A binder for this site on the bacterial ribonuclease VapC had to meet a chemically mixed surface, where helices and loops placed hydrophobic side chains among charged groups and exposed backbone. Covering such a surface displaces water from polar atoms, which then need new partners. Every structure and effect reported here came from computational prediction, and none was measured.

The target sequence was: MDIFFDTTVLVAASEQSHPHHTQARRALLRVAAGQDKGFMSLHSSAEVYAALTRLPVQPRIHPVEAAHIVTDNILPYFEIVSLGKEDYLEALNTMRSGGWIGAKIYDALLLCCAARCAVERIYTFNLGDFRQLASAGLEEKICAP

The starting design, a minibinder of 76 residues, was: SLSDDELTEKLANQFIRALEPGFIEHIREWARRNGLSFEEALYKVVYERMGYYPAVEVTDDVIRRIYEEVLAYLRQ

Modelled complex:
């Protein structure tokens, strides 16, 4: 199955104590085994790094560790999708049309990116925000893993 | 799929590439704060990281073998 992963799923797969760890990790392992074709925004790799280095685990994940987790255990298995000018213009149009503000712009950007991938599913734990921002045809694809 | 020997070598090499002086000192500091030897702290780090981050399921036996290779590397 062709699946777009948002940052929340990638982070959950990387932390055992996360409430959704088991589902997220199972989904990641299916992509790594070639059972599903995973897509992710290149921008999400930076967000995963930021999340990993802030986790309240002991010992904390060192910056060198976090970089290697991203480059060795995530990026090699996914089709990487970059944000383009058209994604930003569409996200801005979505935000102004819905009257939404703040950090929701980043969810709108990820949805524009996912829409270009022709994926069958969009995995996220931010279900409410993603469904609120999505067009009707895209909304049906949004689920948790 | 990789054999246990192949997986051990791959994951040990990945961990060793991350063993920069700053990361080694991070483990030593954590060991001191928790009353652990460096070896005990290193094992806990290897065990916890290899349980969550590799893109493949890793057994406890493979984790132990990874730890032994990492420790041998640090002692050379």
């Amino acid at each position: 199955m062709d699946i777009f992963f948002d940052t929340t799923v990638l982070v959950a797969a990387s932390e055992q104590s996360h409430p959704h760890h088991t589902q997220a990790r199972r989904a990641l392992l299916r992509v790594a085994a070639g059972q599903d074709k995973g897509f992710m925004s290149l921008h999400s790799s930076a967000e995963v790094y930021a999340a990993l280095t802030r986790l309240p685990v002991q010992p904390r994940i060192h910056p060198v560790e976090a970089a290697h987790i991203v480059t060795d255990n995530i990026l090699p298995y996914f089709e990487i999708v970059s944000l383009g000018k058209e994604d930003y213009l569409e996200a801005l149009n979505t935000m102004r049309s819905g009257g939404w503000i703040g950090a929701k712009i980043y969810d709108a950007l990820l949805l524009c990116c996912a829409a270009r991938c022709a994926v069958e599913r969009i995995y996220t734990f931010n279900l409410g925000d993603f469904r609120q921002l999505a067009s009707a045809g895209l909304e049906e694809k949004i689920c948790a893993p | 799929s990789l054999s246990d020997d192949e997986l051990t070598e791959k994951l040990a090499n990945q961990f060793i590439r991350a063993l920069e002086p700053g990361f080694i000192e991070h483990i030593r500091e954590w060991a001191r704060r928790n009353g652990l030897s460096f070896e005990e702290a290193l094992y806990k780090v290897v065990y916890e990281r290899m349980g969550y981050y590799p893109a493949v399921e890793v057994t406890d036996d493979v984790i132990r073998r990874i730890y032994e290779e990492v420790l041998a590397y640090l002692r050379q």

In each round, swaps were made in the template, meaning the best binder design up to that point.

## Round 1: R49Y+Y53R

Both swaps lay in the binder's third helix. Arg49 hydrogen-bonded to the target backbone at Pro59 and Arg60, touched Ile61 and paired with Glu65. Tyr53 lay against the target's Ser14, Ile61 and Ile69.

Predicted affinity for the variant fell steeply, and the template was kept. The binder could not be placed reliably, so no new contacts were available to explain the loss.

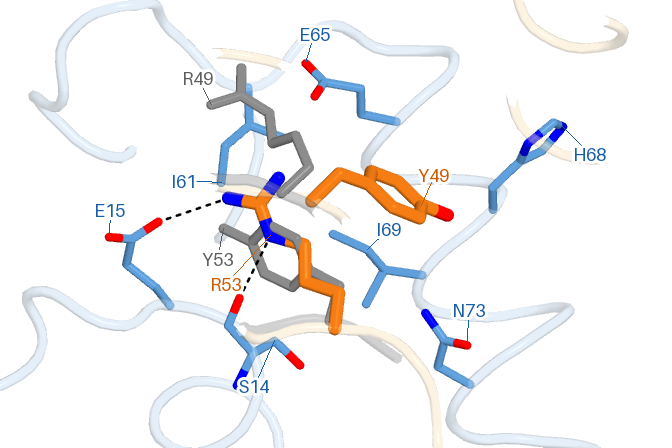
R49Y+Y53R near target Ser14, Glu65, Ile69 and Asn73, with old side chains gray, new ones orange and target residues blue. Here and below, any dashes link polar atoms that lie close in one sampled model; the text follows the consensus of the predictions, so the two can differ.

## Round 2: A18M+E48Q+G51K

Ala18, in the binder's first helix, touched the target's His68. In the third helix, Glu48 and Gly51 only grazed the target's Gln58 and Arg25, respectively.

The variant's modelled grip tightened greatly, and it became the template. Met18 spread across the target's Val64, Glu65 and His68, Gln48 met target Val57, and Lys51 remained peripheral. The long, flexible methionine plausibly buried more surface, although no swap could be credited alone.

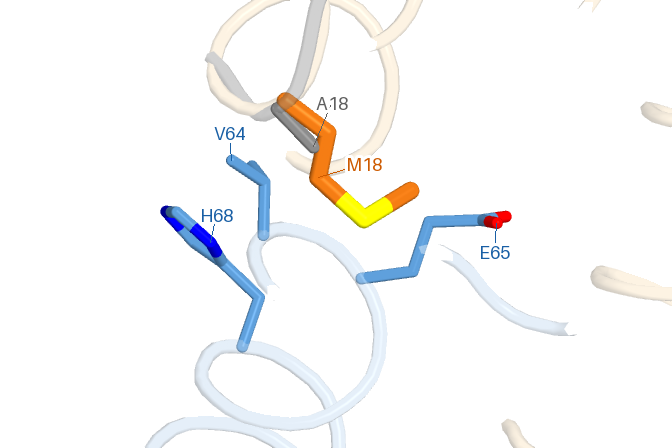
A18M beside target Val64, Glu65 and His68.

## Round 3: F23L+Y53R

Phe23, in the binder's second helix, rested on the target's His62 and Glu65. Tyr53 sat among target Ser14, Leu52, Ile61 and Ile69, hydrogen-bonding to the Ser14 backbone.

Predicted binding deteriorated, and neither swap was retained. Leu23 kept the same partners, but Arg53 left the hydrophobic cluster for the target's Asn73 and Arg25. Binder residues 52 and 54 lost their backbone bonds to that arginine. Uncovering the cluster may have contributed to the decline.

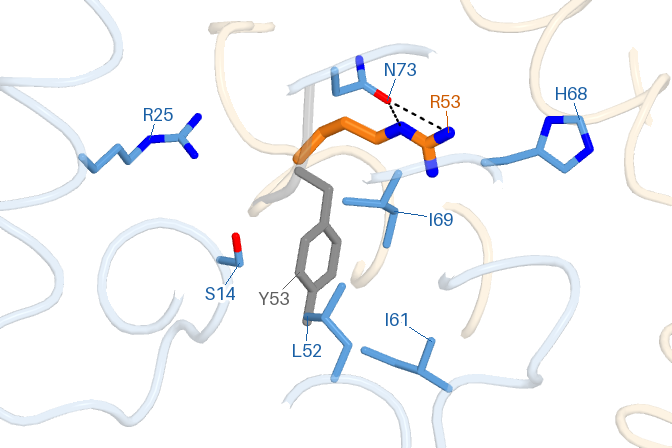
Y53R among target Ser14, Arg25, Ile61, Ile69 and Asn73.

## Round 4: F23N+Y52W

Phe23, the partner of target His62 and Glu65, was replaced together with Tyr52, a third-helix residue that hydrogen-bonded to the target's Gln16 and, through its backbone, Arg25.

Computed affinity dropped sharply, leaving the template unchanged. Asn23 bonded to target His62 but lost Glu65. Trp52 moved onto the target's Ser14, Glu15, Val57 and Ile61, while binder Tyr53 lost its packing against Ser14 and Ile61. The larger indole may have crowded out its neighbour.

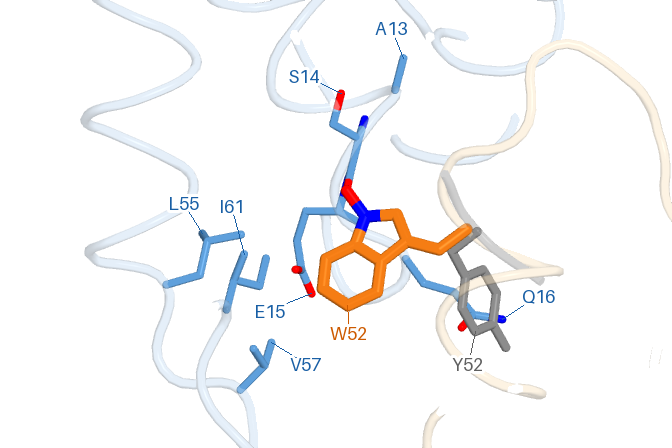
Y52W with target Ser14, Glu15, Gln16, Val57 and Ile61.

## Round 5: R17L+Y52K

Arg17, in the binder's first helix, formed a salt bridge with target Asp72, while Tyr52 engaged target Gln16 and Arg25.

The predicted grip loosened, and the variant was set aside. Leu17 found no lasting partner, whereas Lys52 reproduced the tyrosine's contacts. The lost charge pair or the lost aromatic surface could have been responsible.

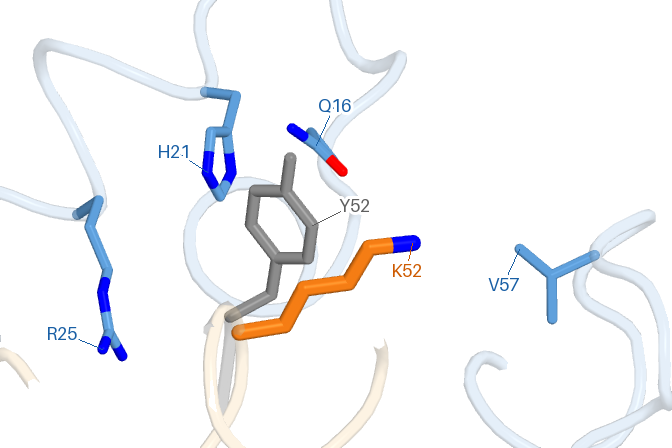
Y52K near target Gln16, His21 and Arg25.

## Round 6: R49Y+Y53R

The first pair of swaps recurred, now on the template carrying A18M+E48Q+G51K. Arg49 still held the target's Pro59–Ile61 loop and Glu65, and Tyr53 still covered target Ser14 and the hydrophobic cluster.

Modelled binding improved, and this variant became the template. Tyr49 lay against the target's Glu65 and Ile69 and hydrogen-bonded to Asn73. Arg53 preserved the bonds to target Ser14 and Asn73, touched Ile69 and added a salt bridge to Glu15. The two swaps may have compensated for each other, keeping one ring and one positive charge at this patch. Their effect evidently depended on the surrounding sequence, given the opposite result in round 1.

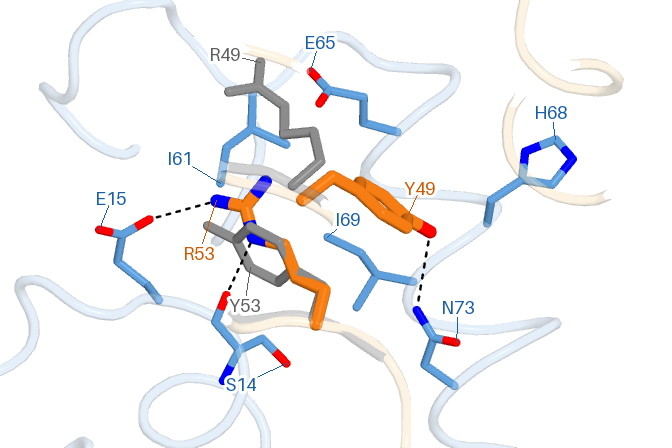
R49Y+Y53R with target Ser14, Glu15, Glu65, Ile69 and Asn73.

## Round 7: K51F+R53M+A55K

Binder Lys51 brushed target Arg25, and Arg53 engaged target Ser14, Glu15, Ile69 and Asn73. Ala55, in the following loop, touched target Tyr77.

Predicted affinity went down by a wide margin, so the template stood. Met53 lost the target's Ser14, Glu15 and Ile69, Phe51 reached target Gln16, and Lys55 stayed on Tyr77. Binder Tyr52 shifted to target Ser14 and Ile61. Methionine's inability to replace arginine's polar bonds was one plausible cause within this broad rearrangement.

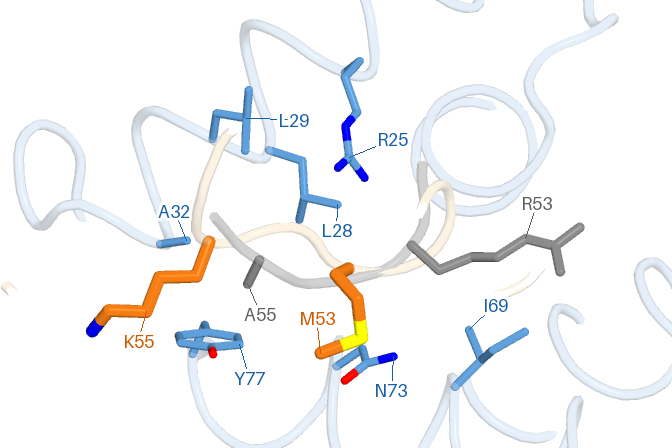
R53M+A55K near target Arg25, Ile69, Asn73 and Tyr77.

## Round 8: F23L

Binder Phe23, now touching the target's His62, Val64 and Glu65, was swapped alone.

The computed grip slackened, and phenylalanine was retained. Leu23 kept His62 and Glu65 but missed Val64, and binder Met18 lost contact with Glu65. The smaller, branched side chain probably covered this surface less fully than a flat ring.

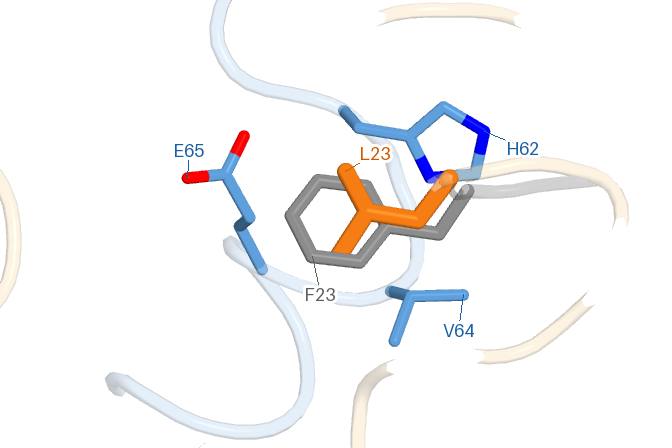
F23L against target His62, Val64 and Glu65.

## Round 9: K10A+V45D+R53M

Lys10, in the binder's first helix, had no consistent partner, and Val45, in the third, skirted target Pro59 and Glu65. Arg53 held target Ser14, Glu15, Ile69 and Asn73.

Predicted binding deteriorated severely, and all three swaps were discarded. No dependable bound arrangement emerged. An aspartate near the target's Glu65 might have been repelled, compounding the loss of arginine, but this remained conjecture.

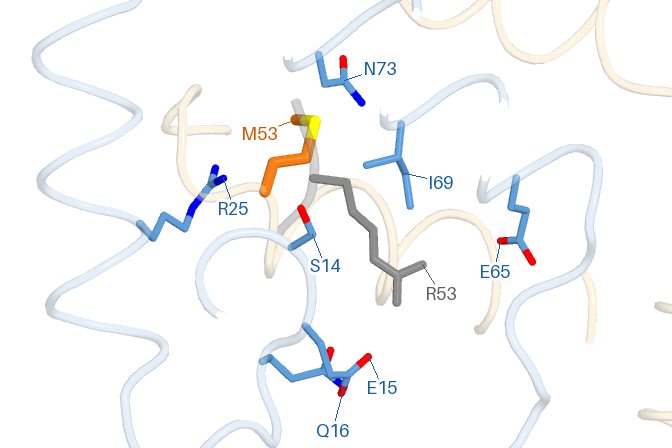
R53M, with the variant laid onto the earlier design's pose, near target Ser14, Glu15, Ile69 and Asn73.

## Round 10: P54A

Pro54, just beyond the binder's third helix, hydrogen-bonded through its backbone to target Arg25.

Predicted affinity rose, and the variant became the template. Ala54 kept that bond, and the backbone of binder Lys51 added another to Arg25. Binder Gln14 bonded to target Asn73 and Arg53 settled against target Ser14, although binder Glu57 drew back from target Leu29. Removing proline's ring constraint probably let this segment fit more closely.

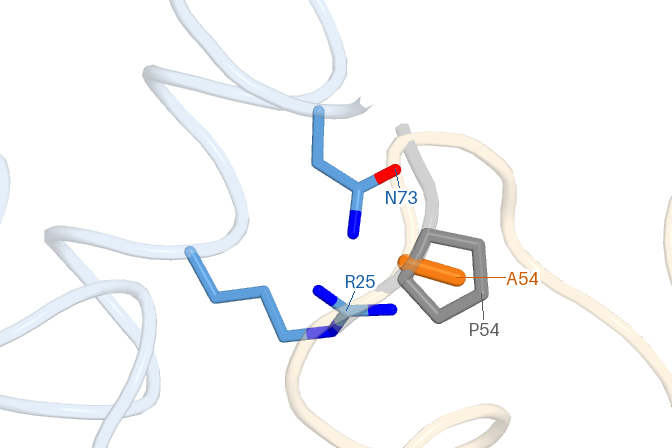
P54A beside target Arg25 and Asn73.

## Round 11: W30E

Trp30, in the binder's second helix, lay on the target's Gln58 and Pro59 and hydrogen-bonded to the former.

The modelled grip neither tightened nor loosened appreciably, and the template was kept. Glu30 touched only Pro59, suggesting that the Gln58 contact contributed little.

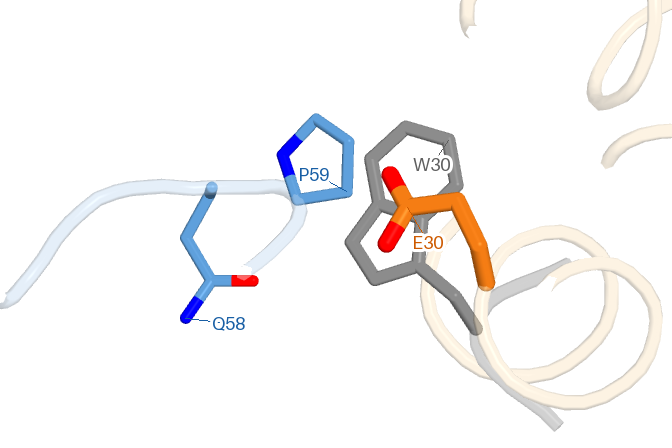
W30E beside target Gln58 and Pro59.

## Round 12: R53Q+E57Q

In this template, Arg53 touched the target's Ser14, Ile61 and Ile69, and its salt bridge ran to Glu65. The binder's loop residue Glu57 only grazed target Leu29.

Computed binding weakened, and the swaps were dropped. Gln53 preserved the hydrogen bonds to target Ser14 and Asn73 but lost Ile61 and the salt bridge. Because Gln57 remained marginal, the shorter, neutral side chain at position 53 was the likelier cause.

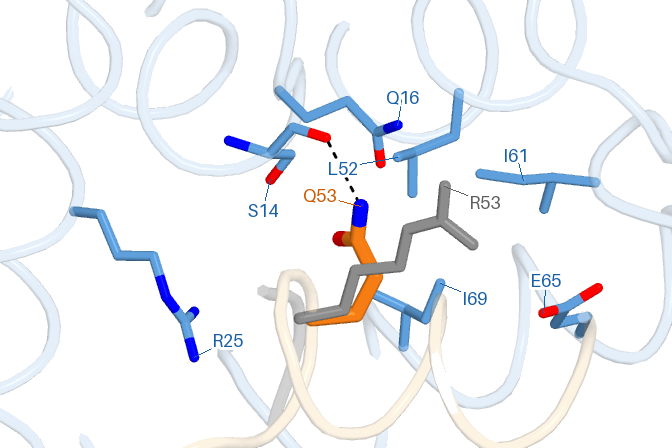
R53Q among target Ser14, Ile61, Glu65 and Ile69.

## Round 13: R17L

Binder Arg17 by now made only glancing contact with the target's His68 and Asp72.

Predicted affinity stayed about the same, and arginine remained in the template. Leu17 merely brushed His68, consistent with a minor role for this position in the current arrangement.

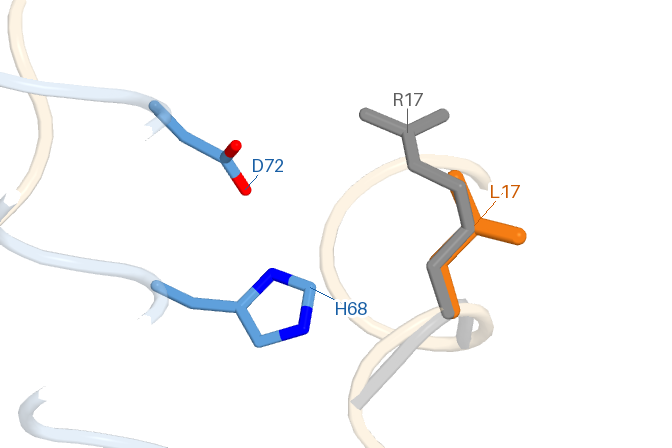
R17L near target His68 and Asp72.

## Round 14: F23R

Binder Phe23 rested against the target's His62 and Glu65 before this swap.

The grip was predicted to loosen, so the template stood. Arg23 kept both partners and added a salt bridge to Glu65, but binder Met18 lost that glutamate and Trp30 lost its bond to target Gln58. The charge pair apparently did not repay the loss of aromatic packing.

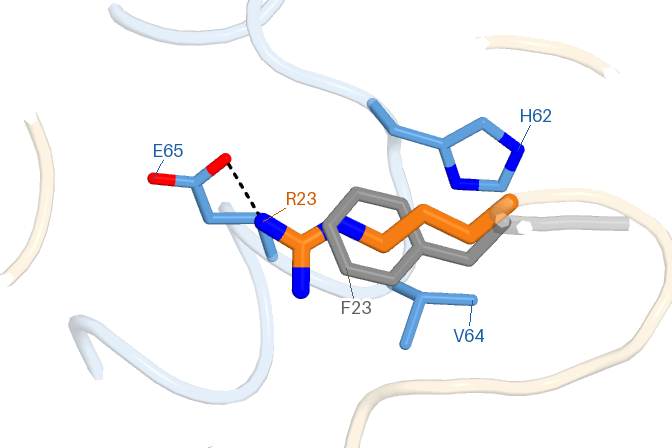
F23R against target His62, Val64 and Glu65.

## Round 15: R53I

Binder Arg53, which spanned the target's Ser14, Ile61, Glu65, Ile69 and Asn73, was replaced alone.

Modelled binding deteriorated, and arginine was kept. Of those partners Ile53 retained only Ile69, while its backbone bonded to target Arg25. A short, branched hydrocarbon presumably lacked the reach and polar tip to serve this patch.

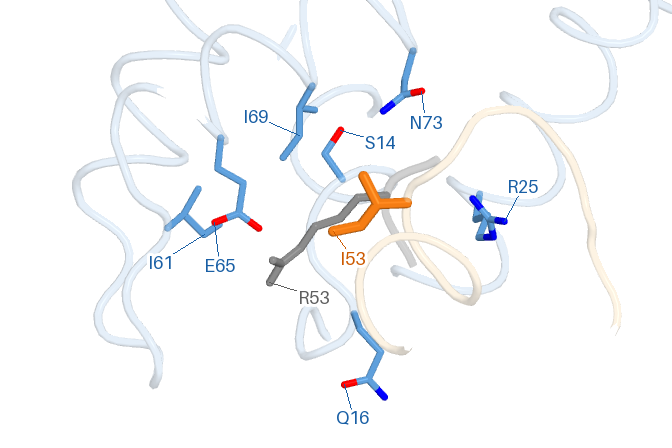
R53I among target Ser14, Arg25, Ile61, Glu65 and Ile69.

## Round 16: G22D

Gly22, in the binder's second helix, scarcely reached the target's His62.

Computed affinity was essentially unchanged, and the swap was not adopted. Asp22 made equally faint contact, suggesting that the position lay at the rim of the interface.

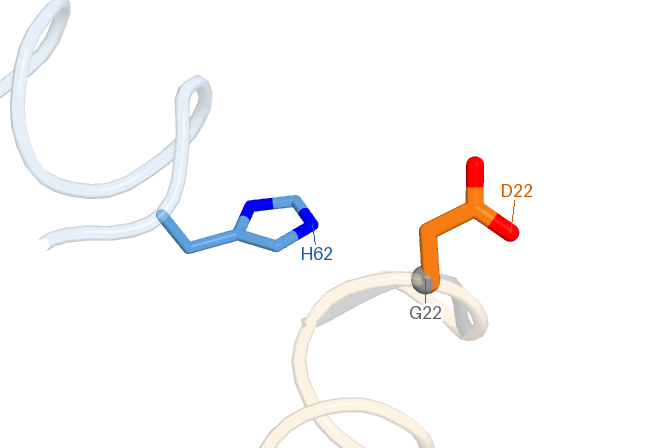
G22D near target His62.

## The resulting design

The best design came from round 10 and carried A18M+E48Q+R49Y+G51K+Y53R+P54A. It was predicted to bind far better than the starting design, with a confidently modelled interface.

Its sequence was: SLSDDELTEKLANQFIRMLEPGFIEHIREWARRNGLSFEEALYKVVYQYMKYRAAVEVTDDVIRRIYEEVLAYLRQ

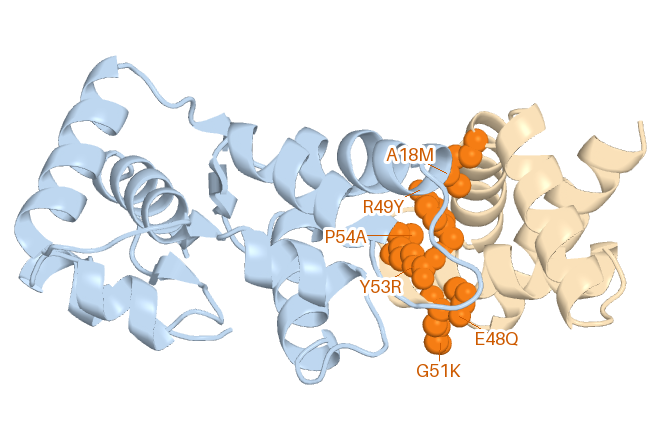
The final complex, with the target pale blue, the binder pale orange and side chains differing from the start as orange spheres.

The predictions favored an interface centred on the binder's third helix and the following loop. Aromatic Tyr49 and long, cationic Arg53 together covered the target's Ile69 while engaging Ser14, Glu65 and Asn73, although this pair helped only once A18M+E48Q+G51K was present. Tyr52 lay against target Gln16 and His21, and alanine was preferred to proline at position 54, where the backbones of binder residues 51, 52 and 54 all held target Arg25. A second patch, formed by the target's His62, Glu65 and His68, favored an aromatic ring at binder position 23 and accommodated methionine at 18.

The predictions argued against leucine or arginine at binder position 23 and against neutral replacements for Arg53 beside Tyr49. Asparagine at 23, aspartate at 45, and tryptophan or lysine at 52 were also suspect, though each was tested only alongside other swaps. Positions 17, 22 and 30 tolerated the single swaps tried and appeared to leave the most freedom.